# A nanobody interface on the hydrogenase maturation factor HypA

Target, bacterial HypA: MHEVSIAQSLIQILEDEMGQFENAHLKSVRVRVGELSGVVPDALLFAFEVCSKGTVADGAVLHIEEVSARGFCNVCKEEFQLEVPFLICPKCGTSDIEVLSGRELEIDNMDVENEE

Starting nanobody: QVQLVESGGRLVQTGGSLRLSCAASGDDFLRYRMGWFRQAPGKEREFVAAISARRGRTYYADSVAGRFTISRDNAKNTVALQMNSLKPEDTAIYYCAAKRAYSLGPEYKYWGQGTQVTVSS

Predicted starting complex, target first:
């Protein structure tokens, strides 16, 4: 399952980062997921809930920021909203475009609470 | 942008040992998960080993587990692959690769030029 593999990767990274803190726990993590990433947000949330049990991420909230697919048309010289999955300019129909956003699949930040 | 340069590939006999090294420059080494991949003639590039950015956790392909050891030296910005009990099947061009530690996708974006390892019968 693709989203399970992503959740496992996320947890590995969180364990790597949290291992430097002696008296802290993870409250939440924010992940950016682009429209062109091929990742289904609800499936990733479910996979994270299952995979995080018994790890440093147990009980942590996963926040998913969905990032819109945007492009720049090299013919029209305009930025536009991509009609996923099509990589073409909606104005002139050219495929000569640059993808500006929408391929993100990465941790943005994490919220860690220090325990006294 | 991180730049990667491999070294240490050479001809060795079956059962021998070899240590590959990869020098990283141009960015903060601690931001990168590092890996070794290999490609034999006529075959697709395959995963060999990886090491996490901060804690140095290691991961190995089944075909090399127990024979190969990946390590990193964060003070010297280097990654090493110690290869023991080499077999003719290990003959390949070996590539050092890097991806951002916070990337959740499987793709490594930064690659060295490769170093040839040849294991003779």

The site on HypA combined a helical surface, running from S5 to Q20, with the strand residues V31, L105, E106 and I107. The starting nanobody's CDR2 faced the polar target residues Q12, E15, D16, E17 and Q20. In CDR3, Y102 and L104 lay against hydrophobic side chains and formed backbone hydrogen bonds with the target strand.

All structures and binding outcomes here were computed by structure prediction, and none was measured. Numbering runs sequentially along each chain rather than following an antibody scheme. Each variant was built on, and compared with, the incumbent, the best design up to that point.

## CDR2 and position 102 along the helix

The variant R54Y, R57Y, Y102I was predicted to bind about as tightly as the starting design, which remained the incumbent. The arginines gave up their salt bridges to target E17 and E15, although the tyrosines still rested on those residues and on D16. I102 kept the backbone bond to target I107 but no longer reached I13, E17 or M110. New contacts from binder S52 and A53 to D16 may have offset these losses.

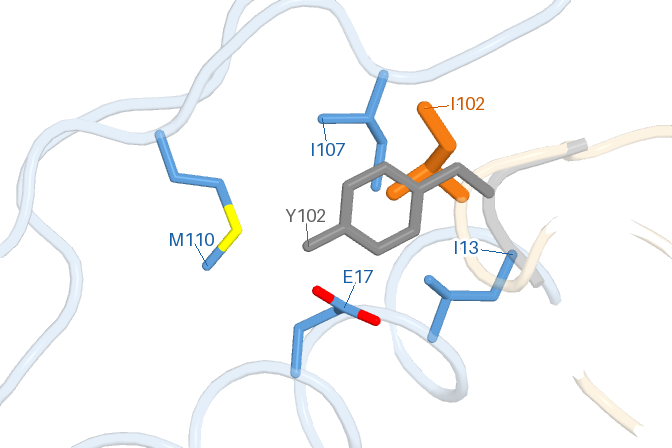
Y102I beside target I13, E17, I107 and M110, with the old side chain in gray, the new one in orange and target residues in blue. The close-ups each come from a single predicted structure, whose polar contacts are dashed; only those that persist from model to model count as bonds in the text.

Combining R33Y, S52A and Y102T was predicted to diminish binding. Y33 gained a hydrogen bond to target D16, but A52 lacked the hydroxyl to make one, and the backbone bonds from binder R54 and R55 to D16 disappeared. T102 retained only the backbone link to target I107, probably being too short to cover the surface the ring had covered.

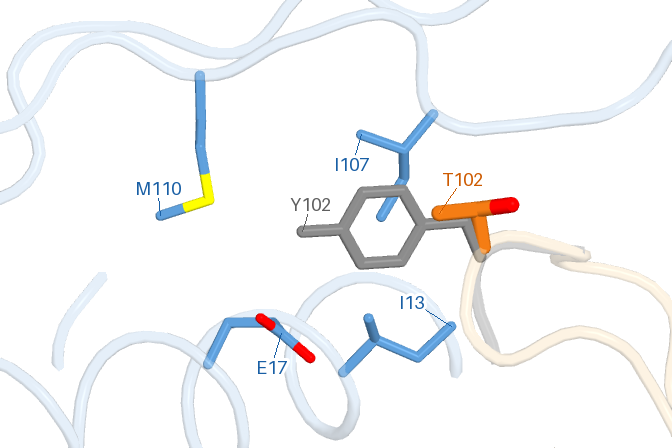
Y102T with target I13, E17, I107 and M110.

The calculation disfavored R57E, Y102E and G105A. Reversing the charge at position 57 ended the salt bridge to target E15, while E102 held on to target I107 and let go of I13, E17 and M110. Both glutamates plausibly suited this acidic surface poorly. A105, like the glycine, only grazed target L105.

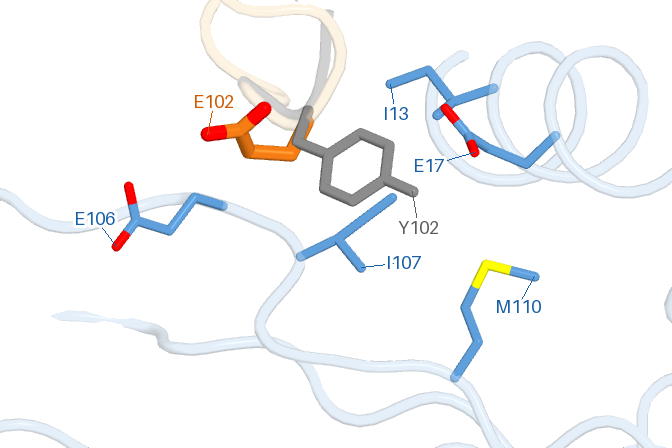
Y102E among target I13, E17, E106, I107 and M110.

With Y59F, A101T and Y102N, the nanobody was predicted to bind more weakly. F59 drew back from target Q12, and T101 merely brushed I13 and E17. N102 hydrogen-bonded to the backbone of target I107, but this apparently could not make up for the lost packing. The starting design was still the incumbent.

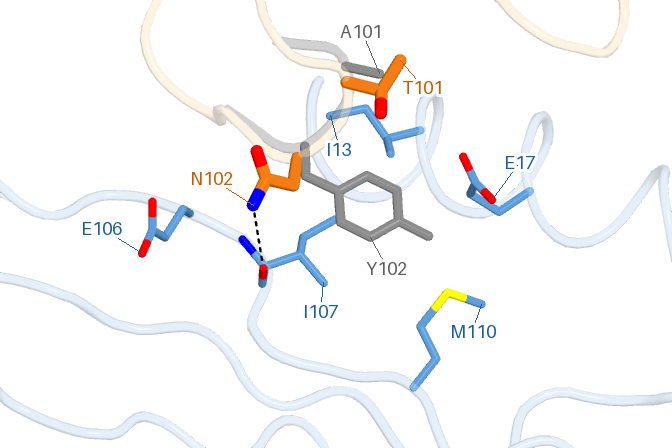
Y102N and A101T near target I13, E17 and I107.

## CDR3 at the helix–strand junction, and Y59

The replacements S52P, L104I and G105N were predicted to boost binding, and this variant became the incumbent. I104 kept the leucine's hydrophobic contacts with target I6, L10, V31, L105 and I107, dropped E106, and added a hydrogen bond from its backbone to S9. N105 settled against target L105, and binder P106 against S5.

The polar contacts also shifted. P52 could not reproduce the serine's hydrogen bond to target D16, and binder R54 and R55 lost their backbone bonds to it. Instead, binder R33 formed a salt bridge with D16 and Y59 a hydrogen bond. The gain could not be assigned to any single replacement.

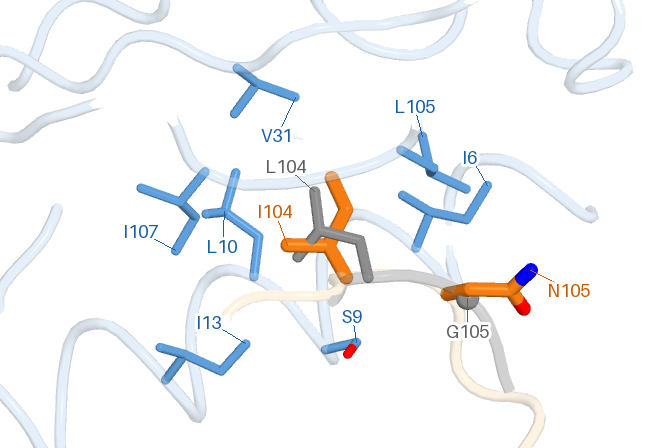
L104I and G105N with target I6, S9, L10, V31, L105 and I107.

Y59L together with P106L was predicted to diminish binding sharply. L59, lacking both ring and hydroxyl, lost the tyrosine's hold on target Q12 and D16. L106 still lay against target S5 and I6, but binder R33 lost its hydrogen bond to Q12 and I104 slipped away from V31.

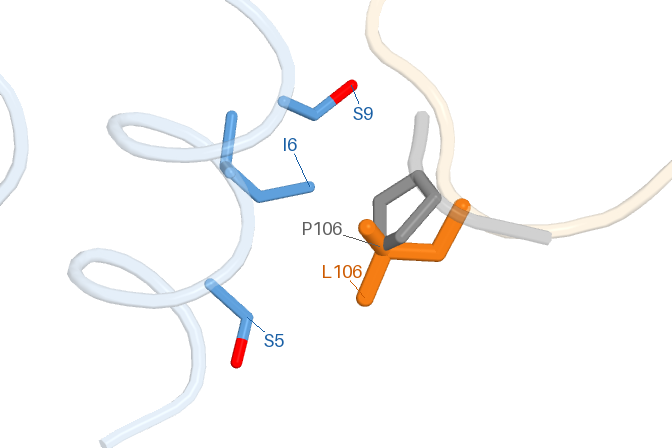
P106L beside target S5, I6 and S9.

Pairing Y59N with P106L was strongly disfavored. The short asparagine only skimmed target Q12 and made no bond to D16, and binder R33 again lost Q12. L106 kept the proline's contacts. Because this variant and the previous one shared P106L, the cost could have come from losing the tyrosine, losing the proline's rigidity, or both.

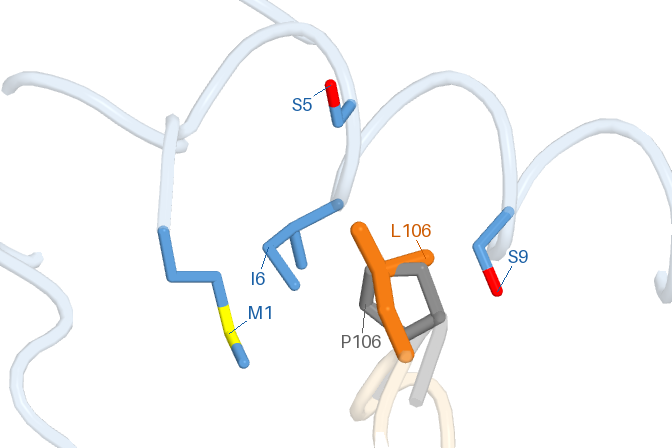
P106L among target M1, S5, I6 and S9.

The variant I104L, N105D was predicted to bind much more weakly. L104 occupied the same hydrophobic patch and regained target E106, but lacked the backbone bond to S9. D105 loosened from target L105, and binder P106 came away from S5 and I6. These chemically modest replacements seemed to unsettle the neighboring stretch of loop.

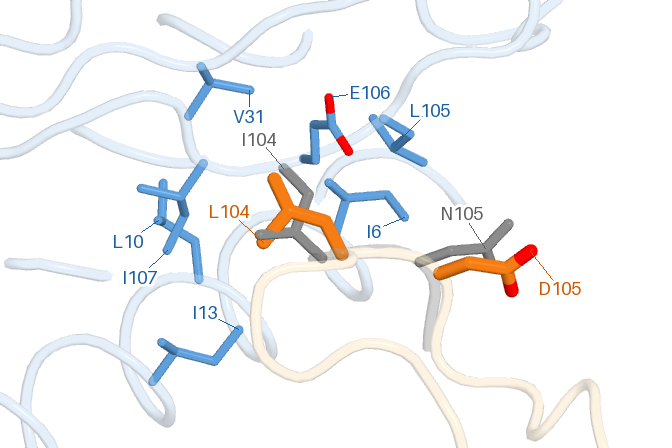
I104L and N105D with target I6, L10, V31, L105, E106 and I107.

## R33 and the loops around it

R33S, Y102R and I104W were together predicted to diminish binding greatly. The complex could not be modelled reliably, so the new contacts were unknown. In the incumbent, R33 had bonded to target Q12 and D16, Y102 had covered I13, and I104 had sat between helix and strand. Serine may have been too short for the first role and tryptophan too bulky for the last.

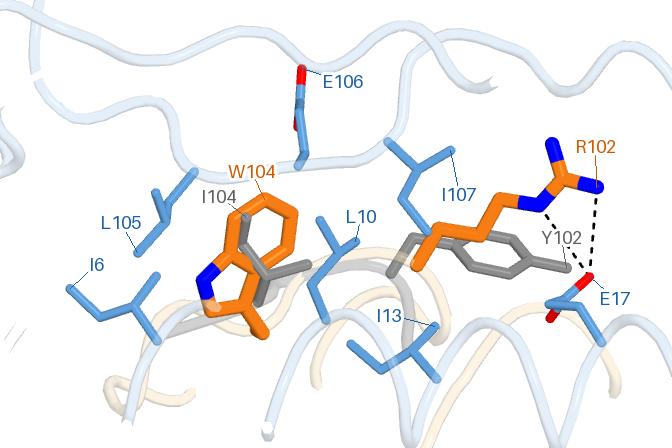
I104W and Y102R near target I6, L10, I13, E17, L105 and I107.

The calculation strongly disfavored P52G with K99R and gave no dependable placement for the nanobody. P52 and K99 had made only glancing contact with target D16 and S9, so the old contacts did not explain the result. Exchanging rigid proline for flexible glycine might have loosened CDR2.

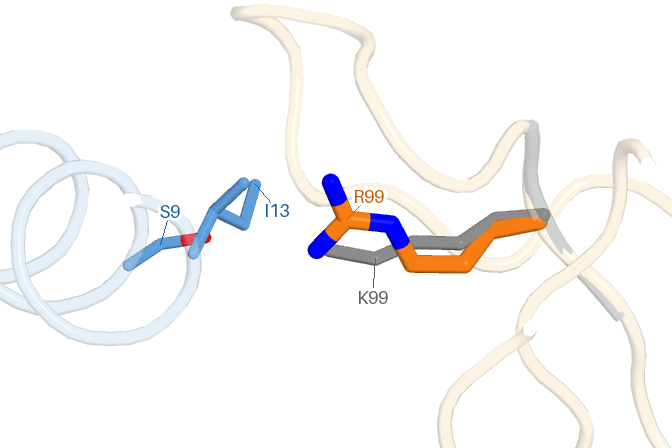
K99R near target S9 and I13, with the variant laid onto the incumbent's pose.

For R33H with R57Y, the prediction was far weaker binding, again with an uncertain arrangement of the chains. The replacements removed the arginines that had formed salt bridges with target D16 and E15. R57Y had earlier been part of a variant with an unchanged outcome, which cast more suspicion on the shorter, largely neutral H33, although the background differed.

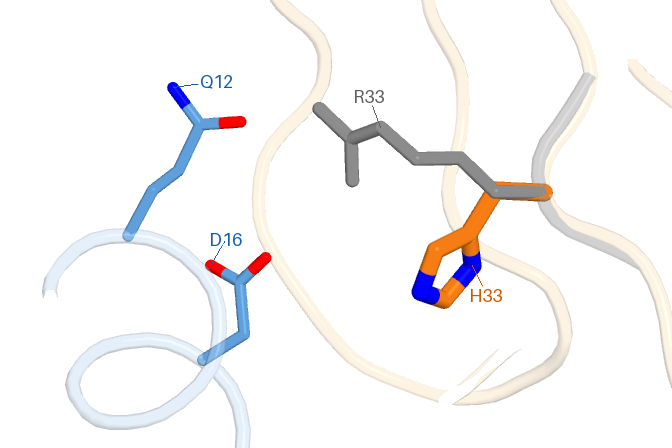
R33H near target Q12 and D16, with the variant laid onto the incumbent's pose.

A variant carrying R33H, I104L and P106Q was predicted to bind far more weakly, and its position on HypA was unresolved. It altered both the arginine that had held target Q12 and D16 and the CDR3 residues that had packed around I6. The effects could not be separated.

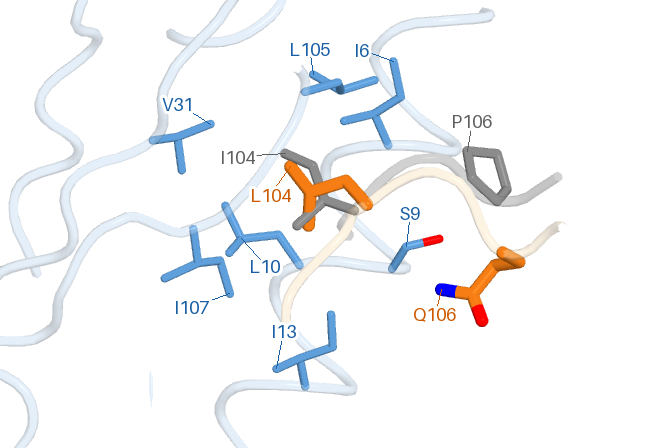
I104L and P106Q with target I6, S9, L10, V31, L105 and I107.

## The CDR3 contact strip and the interface rim

Y102R with I104L was predicted to diminish binding. R102 formed a salt bridge with target E17 and kept I107, but left I13 uncovered. L104 preserved the hydrophobic contacts and, this time, the bond to target S9. However, binder N105 lost its packing against target L105, and P106 lost S5 and I6. The new charge pair evidently did not compensate.

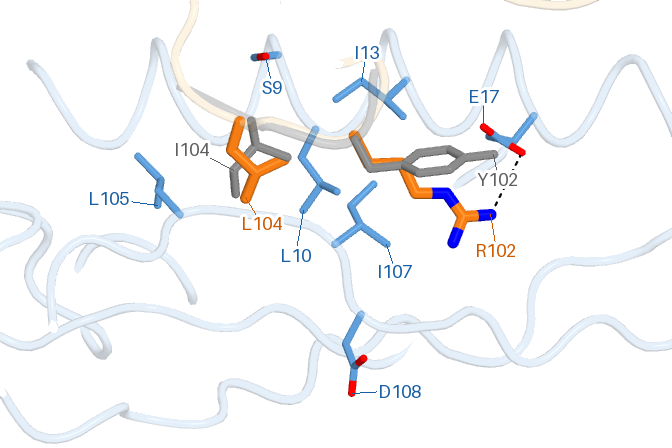
I104L and Y102R with target S9, L10, I13, E17, L105 and I107.

The combination R57S, Y102V and P106N was heavily disfavored. No trustworthy complex emerged to show the new contacts. The replacements took away the arginine paired with target E15, the ring over I13 and the proline against S5 and I6, and any of these losses could have contributed.

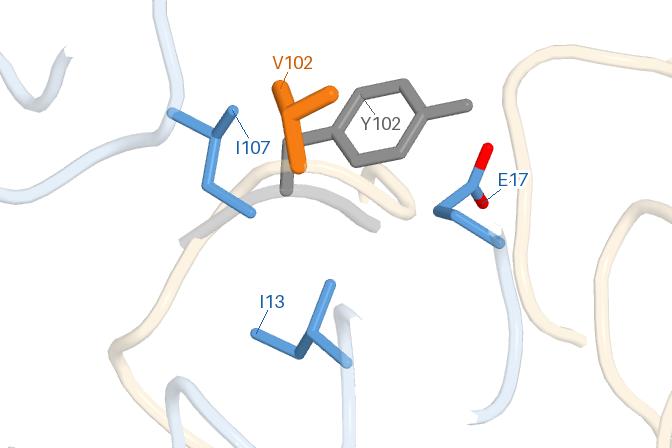
Y102V beside target I13, E17 and I107.

With R54N and Y102F, the nanobody was predicted to bind more tightly, making this the new incumbent. R54 had by then lost any consistent contact, whereas N54 hydrogen-bonded to target E17 and the backbone of D16 and rested against Q20. Binder P52 also closed onto D16. F102 gave up the hydroxyl bond to target E17 but kept the packing on I13, E17 and I107 and the backbone link, suggesting that the ring was the useful part of the tyrosine.

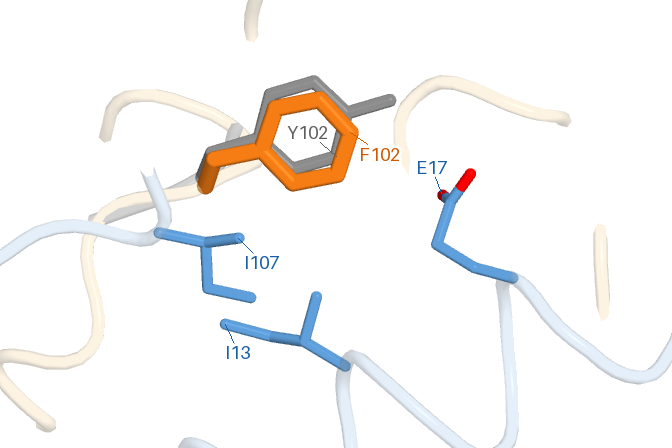
Y102F with target I13, E17 and I107.

The calculation favored R31N, R55G and K109A, and the variant took over as incumbent. None of these binder positions touched HypA consistently before or after, so direct contacts offered no explanation. Each replacement removed a long, positively charged side chain, and an indirect effect on loop shape was possible.

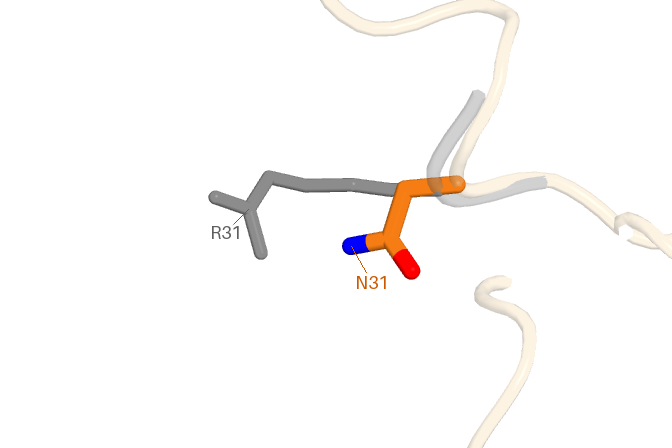
R31N, with no target residue close enough to be drawn.

S103N, I104L and P106Y were predicted to weaken binding, and the incumbent stayed. N103 remained as peripheral as the serine, and L104 kept the isoleucine's contacts while adding target E106. Y106 hydrogen-bonded to the backbone of target S5 and S9 but abandoned M1 and I6. Binder R33 lost its bond to Q12, K99 its bond to S9, and N105 its packing on target L105, losses that probably outweighed the new bonds.

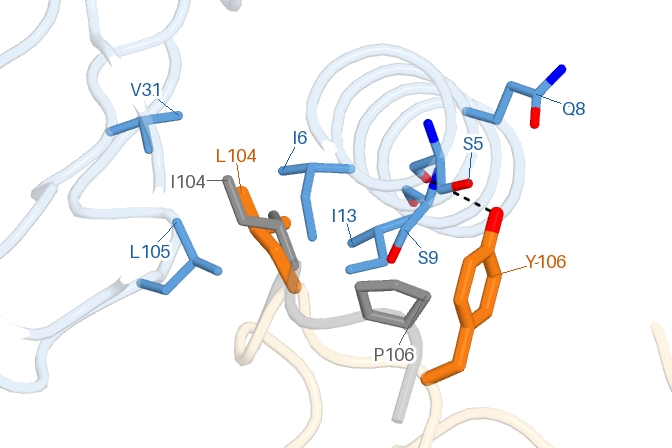
I104L and P106Y with target S5, I6, S9, V31 and L105.

## The whole interface

The best design carried R31N, S52P, R54N, R55G, Y102F, L104I, G105N and K109A. It was predicted to bind much more tightly than the starting nanobody, and its interface was modelled with confidence.

Final nanobody: QVQLVESGGRLVQTGGSLRLSCAASGDDFLNYRMGWFRQAPGKEREFVAAIPANGGRTYYADSVAGRFTISRDNAKNTVALQMNSLKPEDTAIYYCAAKRAFSINPEYAYWGQGTQVTVSS

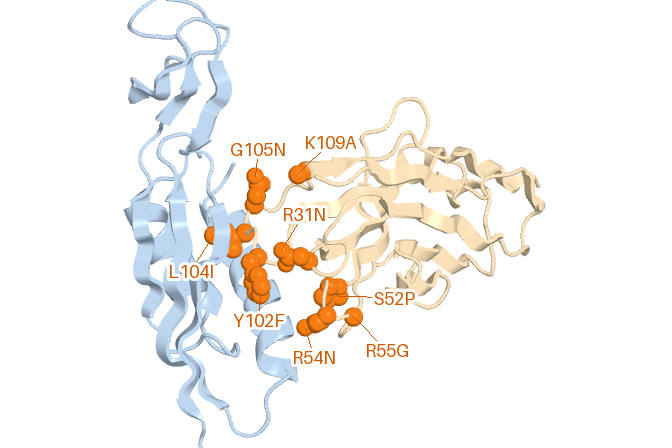
The final complex, with the target in pale blue, the binder in pale orange and the side chains that differ from the start as orange spheres.

For HypA, the predictions favored a CDR3 that bonded through its backbone to target L105 and I107 while covering the hydrophobic surface between helix and strand. That meant an aromatic ring at binder position 102 over target I13, and isoleucine at 104 against I6, L10 and V31. Binder N105 and P106 extended the contact to target M1, S5 and L105, and K99 bonded to S9.

On the polar side, the predictions favored a long, positive side chain at binder position 33 and a tyrosine at 59, both engaging target Q12 and D16. Proline at 52 and asparagine at 54 completed the contacts around D16 and Q20. Basic side chains at 31, 55 and 109 appeared dispensable.

The calculation disfavored variants that put small polar or charged residues at 102, introduced acidic side chains, replaced R33, Y59 or P106, or returned position 104 to leucine. Every variant combined replacements, so these preferences were inferred from recurring patterns. A new hydrogen bond or salt bridge did not bring tighter predicted binding when CDR3 lost hydrophobic packing without regaining it elsewhere.